# Editing a minibinder against a thioredoxin domain-containing protein

The target is a thioredoxin domain-containing protein from Hypocreales.

Target sequence: MSVVDITSKAQFDKLVEDNPYVALQAHASWCGPCKAISPFFVKHADALTKPNAVAFARFDTDDVPDLAFELGVRSIPAFYFFEKGDKSGSLQGANPPALKKSVEELAAKATDAPAAGADAPADKAEDAPLKTDENF

Starting binder: PPELDLPFDERGYRALLREMERLLEEAPGPDADERLHRLKEIFFRMMFEMKELREEGVRFFKEFRARWRAAR

This is the structural model for those sequences.
Amino acid sequence: MSVVDITSKAQFDKLVEDNPYVALQAHASWCGPCKAISPFFVKHADALTKPNAVAFARFDTDDVPDLAFELGVRSIPAFYFFEKGDKSGSLQGANPPALKKSVEELAAKATDAPAAGADAPADKAEDAPLKTDENF
Amino acid sequence: PPELDLPFDERGYRALLREMERLLEEAPGPDADERLHRLKEIFFRMMFEMKELREEGVRFFKEFRARWRAAR
């Protein structure tokens, strides 16, 4: 539900077009540390996803090598963060506290930014910021 | 210890492909899996650095992966 499984570069490009803030996990089925960190990523996605604003996605580097090449993925797990279509940061390795901090900072920017695009008035009904306080 | 010291140009790329194909002929096992992982890291780094090779690289890697799975 909350984490989008990316199976093509075109699918990821569309996701970034539709969501100003995106967190992306690079993983593979042979990667033990990826399996260890993935539940944390899913939990953050469940807490922080906002339709058309904050999206969480993952892709298998062996299944989507063109995306991996473009991102410069060298070792996994790795996480890449996008703001308004541009990569704004990355994390390397299975580090739950660093992941938590980064995804919370990303999602907080969506709350501080204008809710609507420049050419449409915001019809925003959501007025409560998402709050998640889990220690790892 | 097999650190490949390959130049990041077309000659180094072709040498890397030959090593990956050579690995397909080796017996399956954790040593072969570990060497594959190291070769893949170099391959992905080359594809990041040498954008002009990416279309061919994608085609090679997808075919290589299918052959690797079939041999295992």

Every structure and binding effect described here comes from computation, not from experiment.

## Trial 1

The starting binder is the first template, the design to beat. Is editing its Lys40 to Glu and Lys62 to Arg predicted to worsen binding?

Result: Yes, greatly, so the template stays. Binder Lys40, on helix 2, forms a salt bridge with target Asp62, while Lys62, on helix 3, touches target Pro65. The variant has no reliable pose. Glu40 probably repels the aspartate, although the two edits are not tested separately.

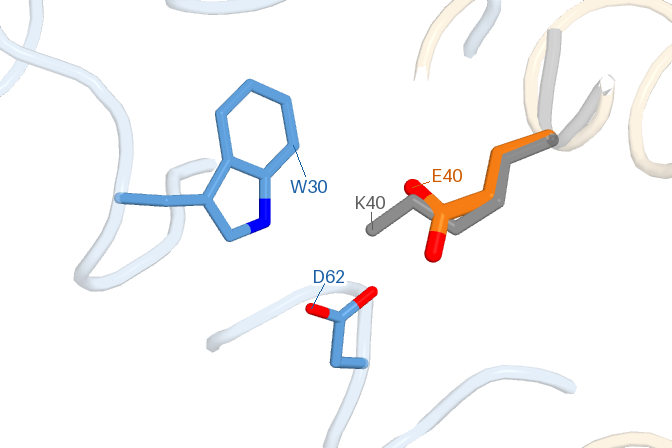
Lys40 to Glu, overlaid on the template's pose, with the old side chain gray, the new one orange and target Trp30 and Asp62 blue. Here and below, any dashes link polar atoms that lie close in one sampled model; the text goes by what most predictions agree on, which may be fewer bonds.

## Trial 2

True or false: editing Arg54 to Pro and Lys62 to Trp strengthens predicted binding?

Result: False; predicted binding gets far weaker, and both edits are dropped. In the template, these helix 3 residues rest against target Phe69 and Pro65, respectively. The variant cannot be placed confidently. Proline may disrupt the helix, tryptophan may be too bulky, or both.

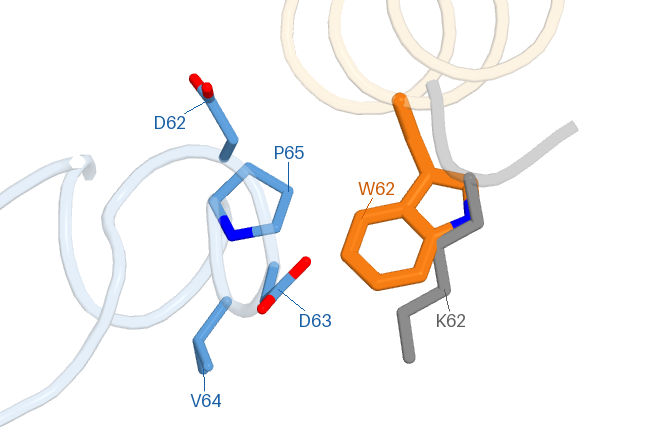
Lys62 to Trp, with target Asp62, Asp63, Val64 and Pro65.

## Trial 3

How would you summarise the predicted consequence of editing Phe61 to Tyr?

Result: Greatly reduced binding is predicted, so Phe61 stays. Its ring, on helix 3, lies against target Asp62 and Pro65. Tyrosine adds only a hydroxyl, which may be hard to accommodate in this particular template, but there is no dependable pose to confirm that.

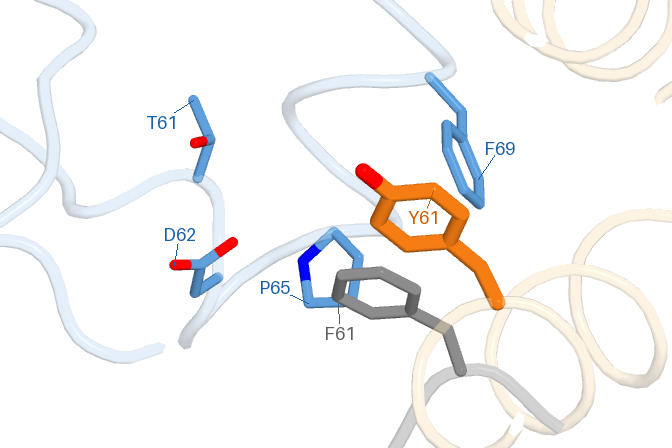
Phe61 to Tyr, with target Thr61, Asp62, Pro65 and Phe69.

## Trial 4

Does editing His37 to Val and Lys62 to Tyr improve predicted binding?

Result: No, it makes it much worse, and neither edit is kept. Binder His37, on helix 2, meets target Trp30, and Lys62 meets target Pro65. The variant's placement is uncertain. Valine may be too short or tyrosine too large.

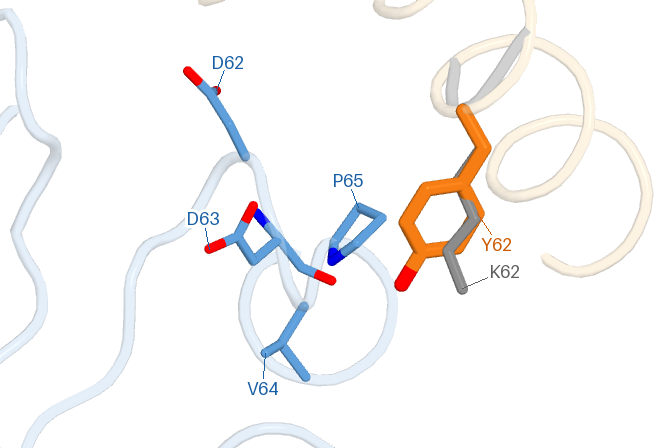
Lys62 to Tyr, overlaid on the template's pose, with target Asp62 through Pro65.

## Trial 5

Is the Phe48 to Ile variant expected to bind the target worse?

Result: No, better, and it becomes the template. Binder Phe48, on helix 2, touches only target Gly72, whereas Ile48 also reaches target Phe69. The branched side chain seems to fit better beside that ring. Elsewhere, binder Arg65 loses its close packing against target Asp63.

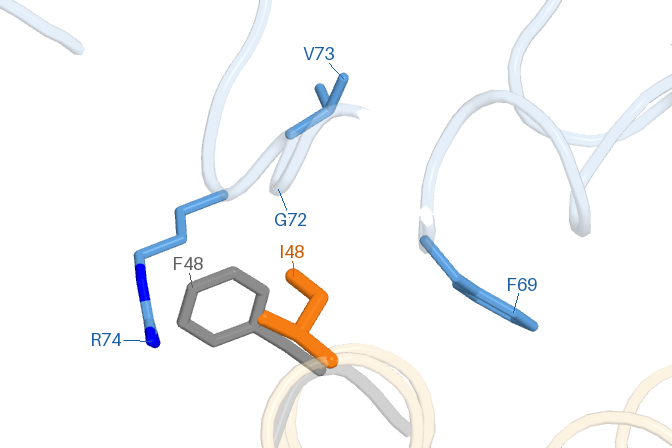
Phe48 to Ile, with the old binder overlaid on the new pose beside target Phe69, Gly72, Val73 and Arg74.

## Trial 6

True or false: editing His37 to Met and Lys62 to Leu strengthens predicted binding?

Result: True; predicted binding improves greatly, and both edits join the template. Binder His37 has no consistent partner by this stage, but Met37 lies against target Trp30. Leu62, like the lysine before it, contacts target Pro65. Both edits offer nonpolar surface to a ring, a plausible benefit, though neither can be credited alone.

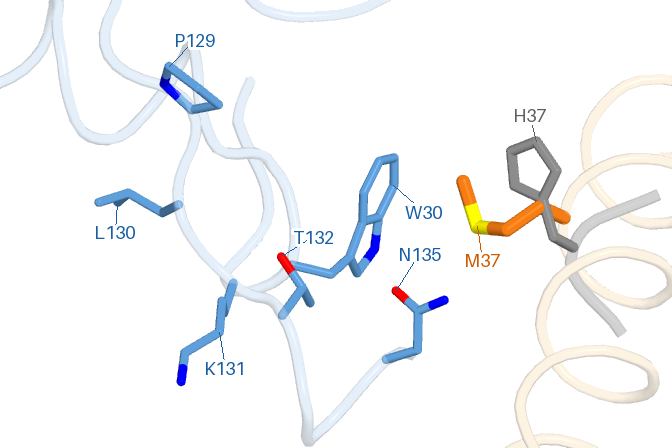
His37 to Met, with target residues including Trp30, Leu130 and Thr132.

## Trial 7

What is the predicted binding consequence of editing Glu3 to Pro?

Result: Essentially unaltered binding is predicted, and the template keeps Glu3. Neither side chain at this binder loop position makes lasting contact with the target, which probably explains the indifference.

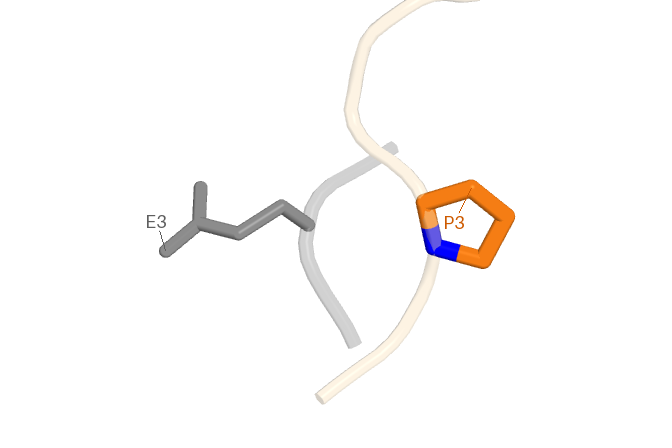
Glu3 to Pro, with the old binder overlaid on the new pose and no target residue near enough to draw.

## Trial 8

Does editing Arg65 to Glu improve modelled binding?

Result: No, it makes it far worse, so Arg65 remains. From helix 3, this arginine leans on target Asp62 and forms a salt bridge with target Asp63. No trustworthy pose emerges for the variant. A negative charge facing two aspartates likely turns attraction into repulsion.

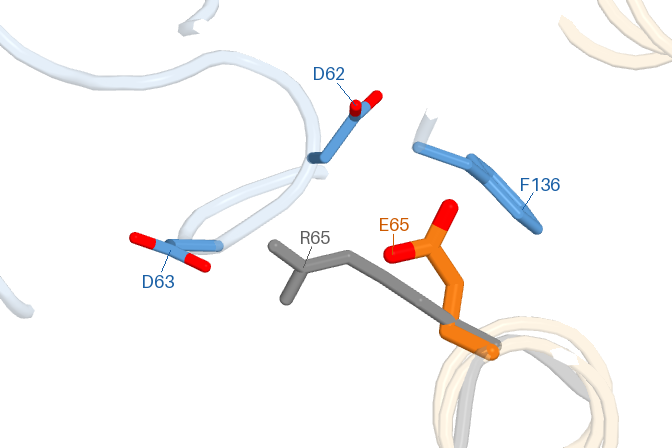
Arg65 to Glu, overlaid on the template's pose, with target Asp62, Asp63 and Phe136.

## Trial 9

Is the Val58 to Ile variant predicted to bind worse?

Result: Yes, worse, and the template retains valine. Both side chains sit on helix 3 against target Asp66 and Phe69, so the contacts do not explain the loss. There may be little room for an extra carbon.

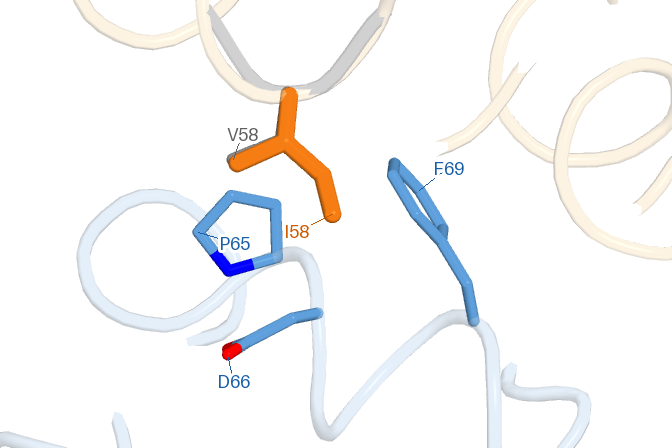
Val58 to Ile, with target Pro65, Asp66 and Phe69.

## Trial 10

True or false: editing Leu62 to Tyr strengthens computed binding?

Result: False; computed binding weakens sharply, and Leu62 stays. Its contact with target Pro65 gives way to an uncertain pose. This isolated edit suggests that a large aromatic ring fits poorly here, which may also have contributed to the losses in trials 2 and 4.

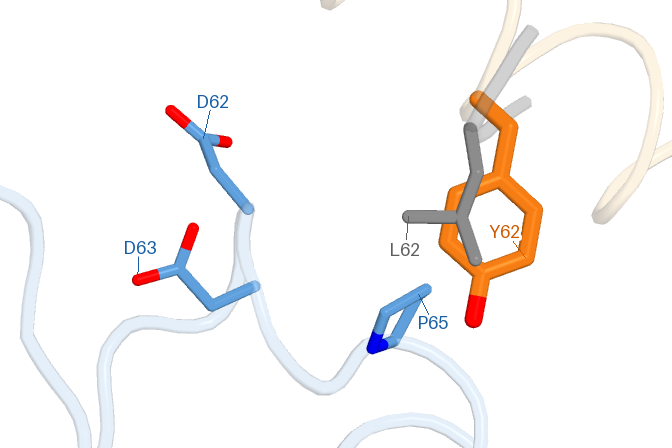
Leu62 to Tyr, with target Asp62, Asp63 and Pro65.

## Trial 11

How would you sum up the predicted effect of editing Trp68 to Thr?

Result: Much reduced binding is predicted, and the edit is discarded. Neither residue at this helix 3 position touches the target steadily here, so contacts leave the drop unexplained. Tryptophan may support the binder's own fold, and threonine is generally less comfortable in a helix.

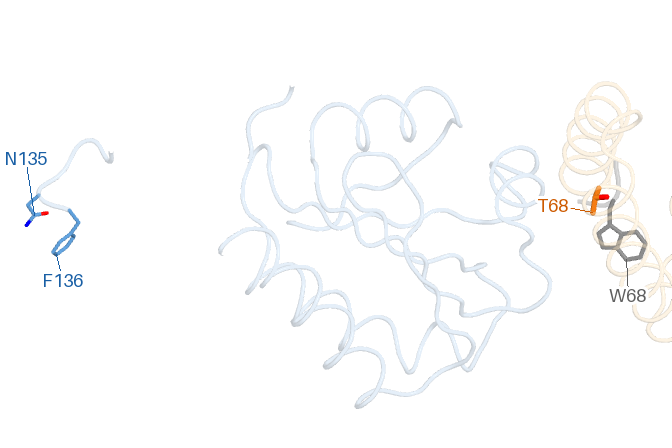
Trp68 to Thr, with target Asn135 and Phe136.

## Trial 12

Does editing Lys40 to Tyr and Phe44 to Ser improve predicted binding?

Result: No, it makes it much worse, and the template stands. On helix 2, Lys40 touches target Trp30 and pairs with target Asp62, while Phe44 rests on target Thr61 and Phe69. The variant finds no convincing placement. Losing the charge, the broad nonpolar surface or both could be responsible.

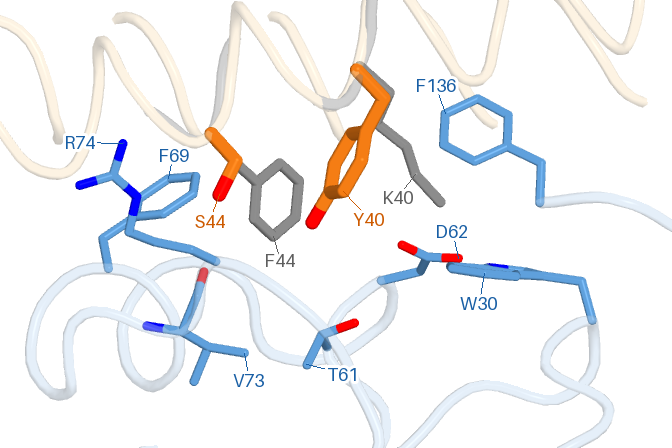
Lys40 to Tyr and Phe44 to Ser, overlaid on the template's pose, with target residues including Trp30, Thr61, Asp62 and Phe69.

## Trial 13

Is the Lys40 to Arg variant expected to bind worse?

Result: No, better, and Arg40 enters the template. It preserves lysine's contact with target Trp30 and salt bridge to target Asp62, while adding a hydrogen bond to target Thr61 and contact with target Phe136. Arginine's broad, flat tip probably engages more partners with the same charge.

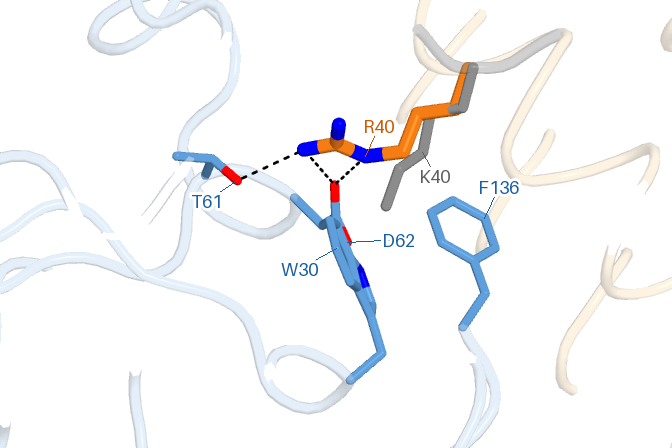
Lys40 to Arg, with target Trp30, Thr61, Asp62 and Phe136.

## Trial 14

True or false: editing Phe61 to Tyr strengthens predicted binding in the current template?

Result: False; predicted binding is essentially unchanged, and Phe61 is retained. Tyr61 still touches target Asp62 and Pro65, gaining a hydrogen bond to the aspartate but losing target Phe136. The pose shifts: binder Leu62 reaches target Asp63, and binder Arg65 moves its salt bridge from target Asp63 to Asp62. Gains and losses may cancel. The contrast with trial 3 shows that an edit's effect depends on its template.

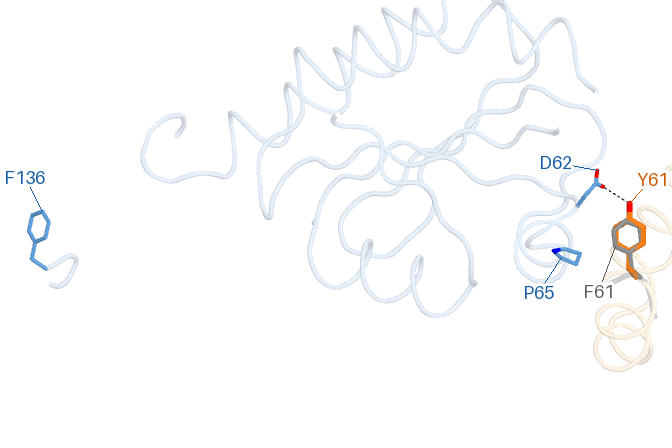
Phe61 to Tyr, with target Asp62, Pro65 and Phe136.

## Trial 15

What is the expected binding consequence of editing Arg65 to Met?

Result: Reduced binding is expected, so the edit is dropped. Met65 still touches target Asp62 but loses the salt bridge to target Asp63 and contact with target Phe136. Binder Arg69 now pairs with target Asp63, and binder Arg45 meets target Arg74, apparently without making up the difference.

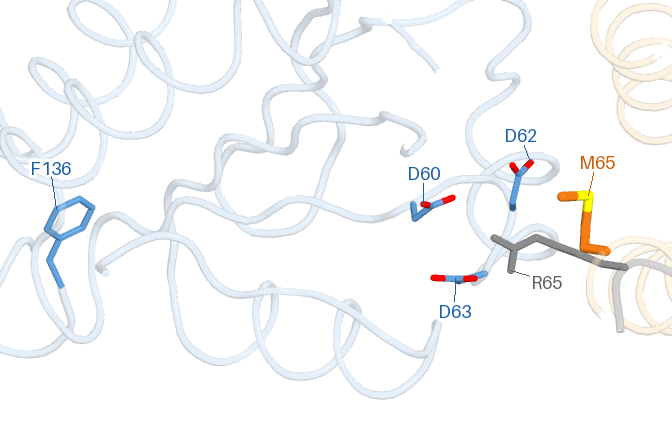
Arg65 to Met, with target Asp60, Asp62, Asp63 and Phe136.

## Trial 16

Does editing Arg65 to Ile improve predicted binding?

Result: No, it makes it worse, and the template is unchanged. Of arginine's partners, Ile65 keeps only target Asp62. The pose shifts, binder Phe44 gains target Ala68, and binder Arg69 again pairs with target Asp63. Both neutral replacements cost less than glutamate does, suggesting that charge matters here.

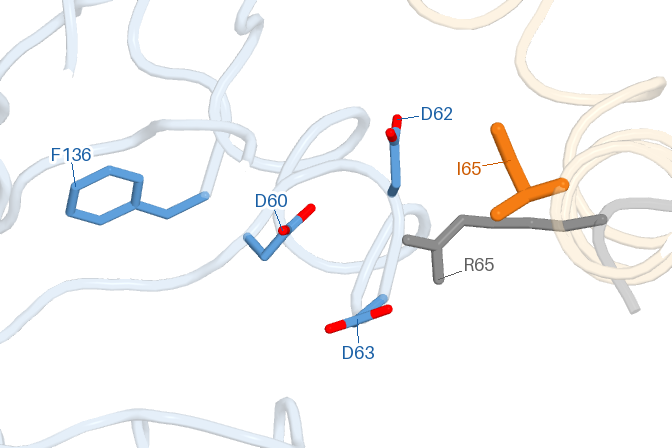
Arg65 to Ile, with target Asp60, Asp62, Asp63 and Phe136.

## What this target wants from a binder

The best design comes from trial 13 and carries His37 to Met, Lys40 to Arg, Phe48 to Ile and Lys62 to Leu. Its interface is modelled with confidence, and it is predicted to bind far better than the start.

Final binder: PPELDLPFDERGYRALLREMERLLEEAPGPDADERLMRLREIFFRMMIEMKELREEGVRFFLEFRARWRAAR

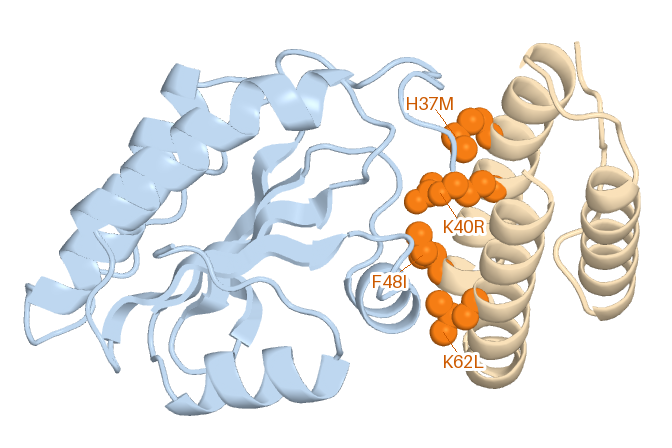
The final complex, with the target pale blue, the binder pale orange and the edited side chains as orange spheres.

The predictions favor positive charge facing target Asp62 and Asp63, with arginine the best residue tried at binder positions 40 and 65. They also favor nonpolar side chains around target Phe69, supplied by binder Phe43, Phe44, Met47, Ile48 and Val58. Nearby, binder Arg54 hydrogen-bonds to that phenylalanine's backbone, and binder Glu49 pairs with target Arg74.

Binder Met37 and Leu62 are favored together, against target Trp30 and Pro65. Target Phe136 is surrounded by side chains from both helices, including binder Phe61, Phe64 and, in this final model, Trp68.

The predictions argue against removing or reversing the charge at binder position 65, and against tyrosine at 62, isoleucine at 58 or threonine at 68. Tyrosine at 61 is neutral at best. Glutamate or tyrosine at 40, serine at 44, valine at 37, proline at 54 and arginine or tryptophan at 62 also deserve caution, though each appears only alongside another edit.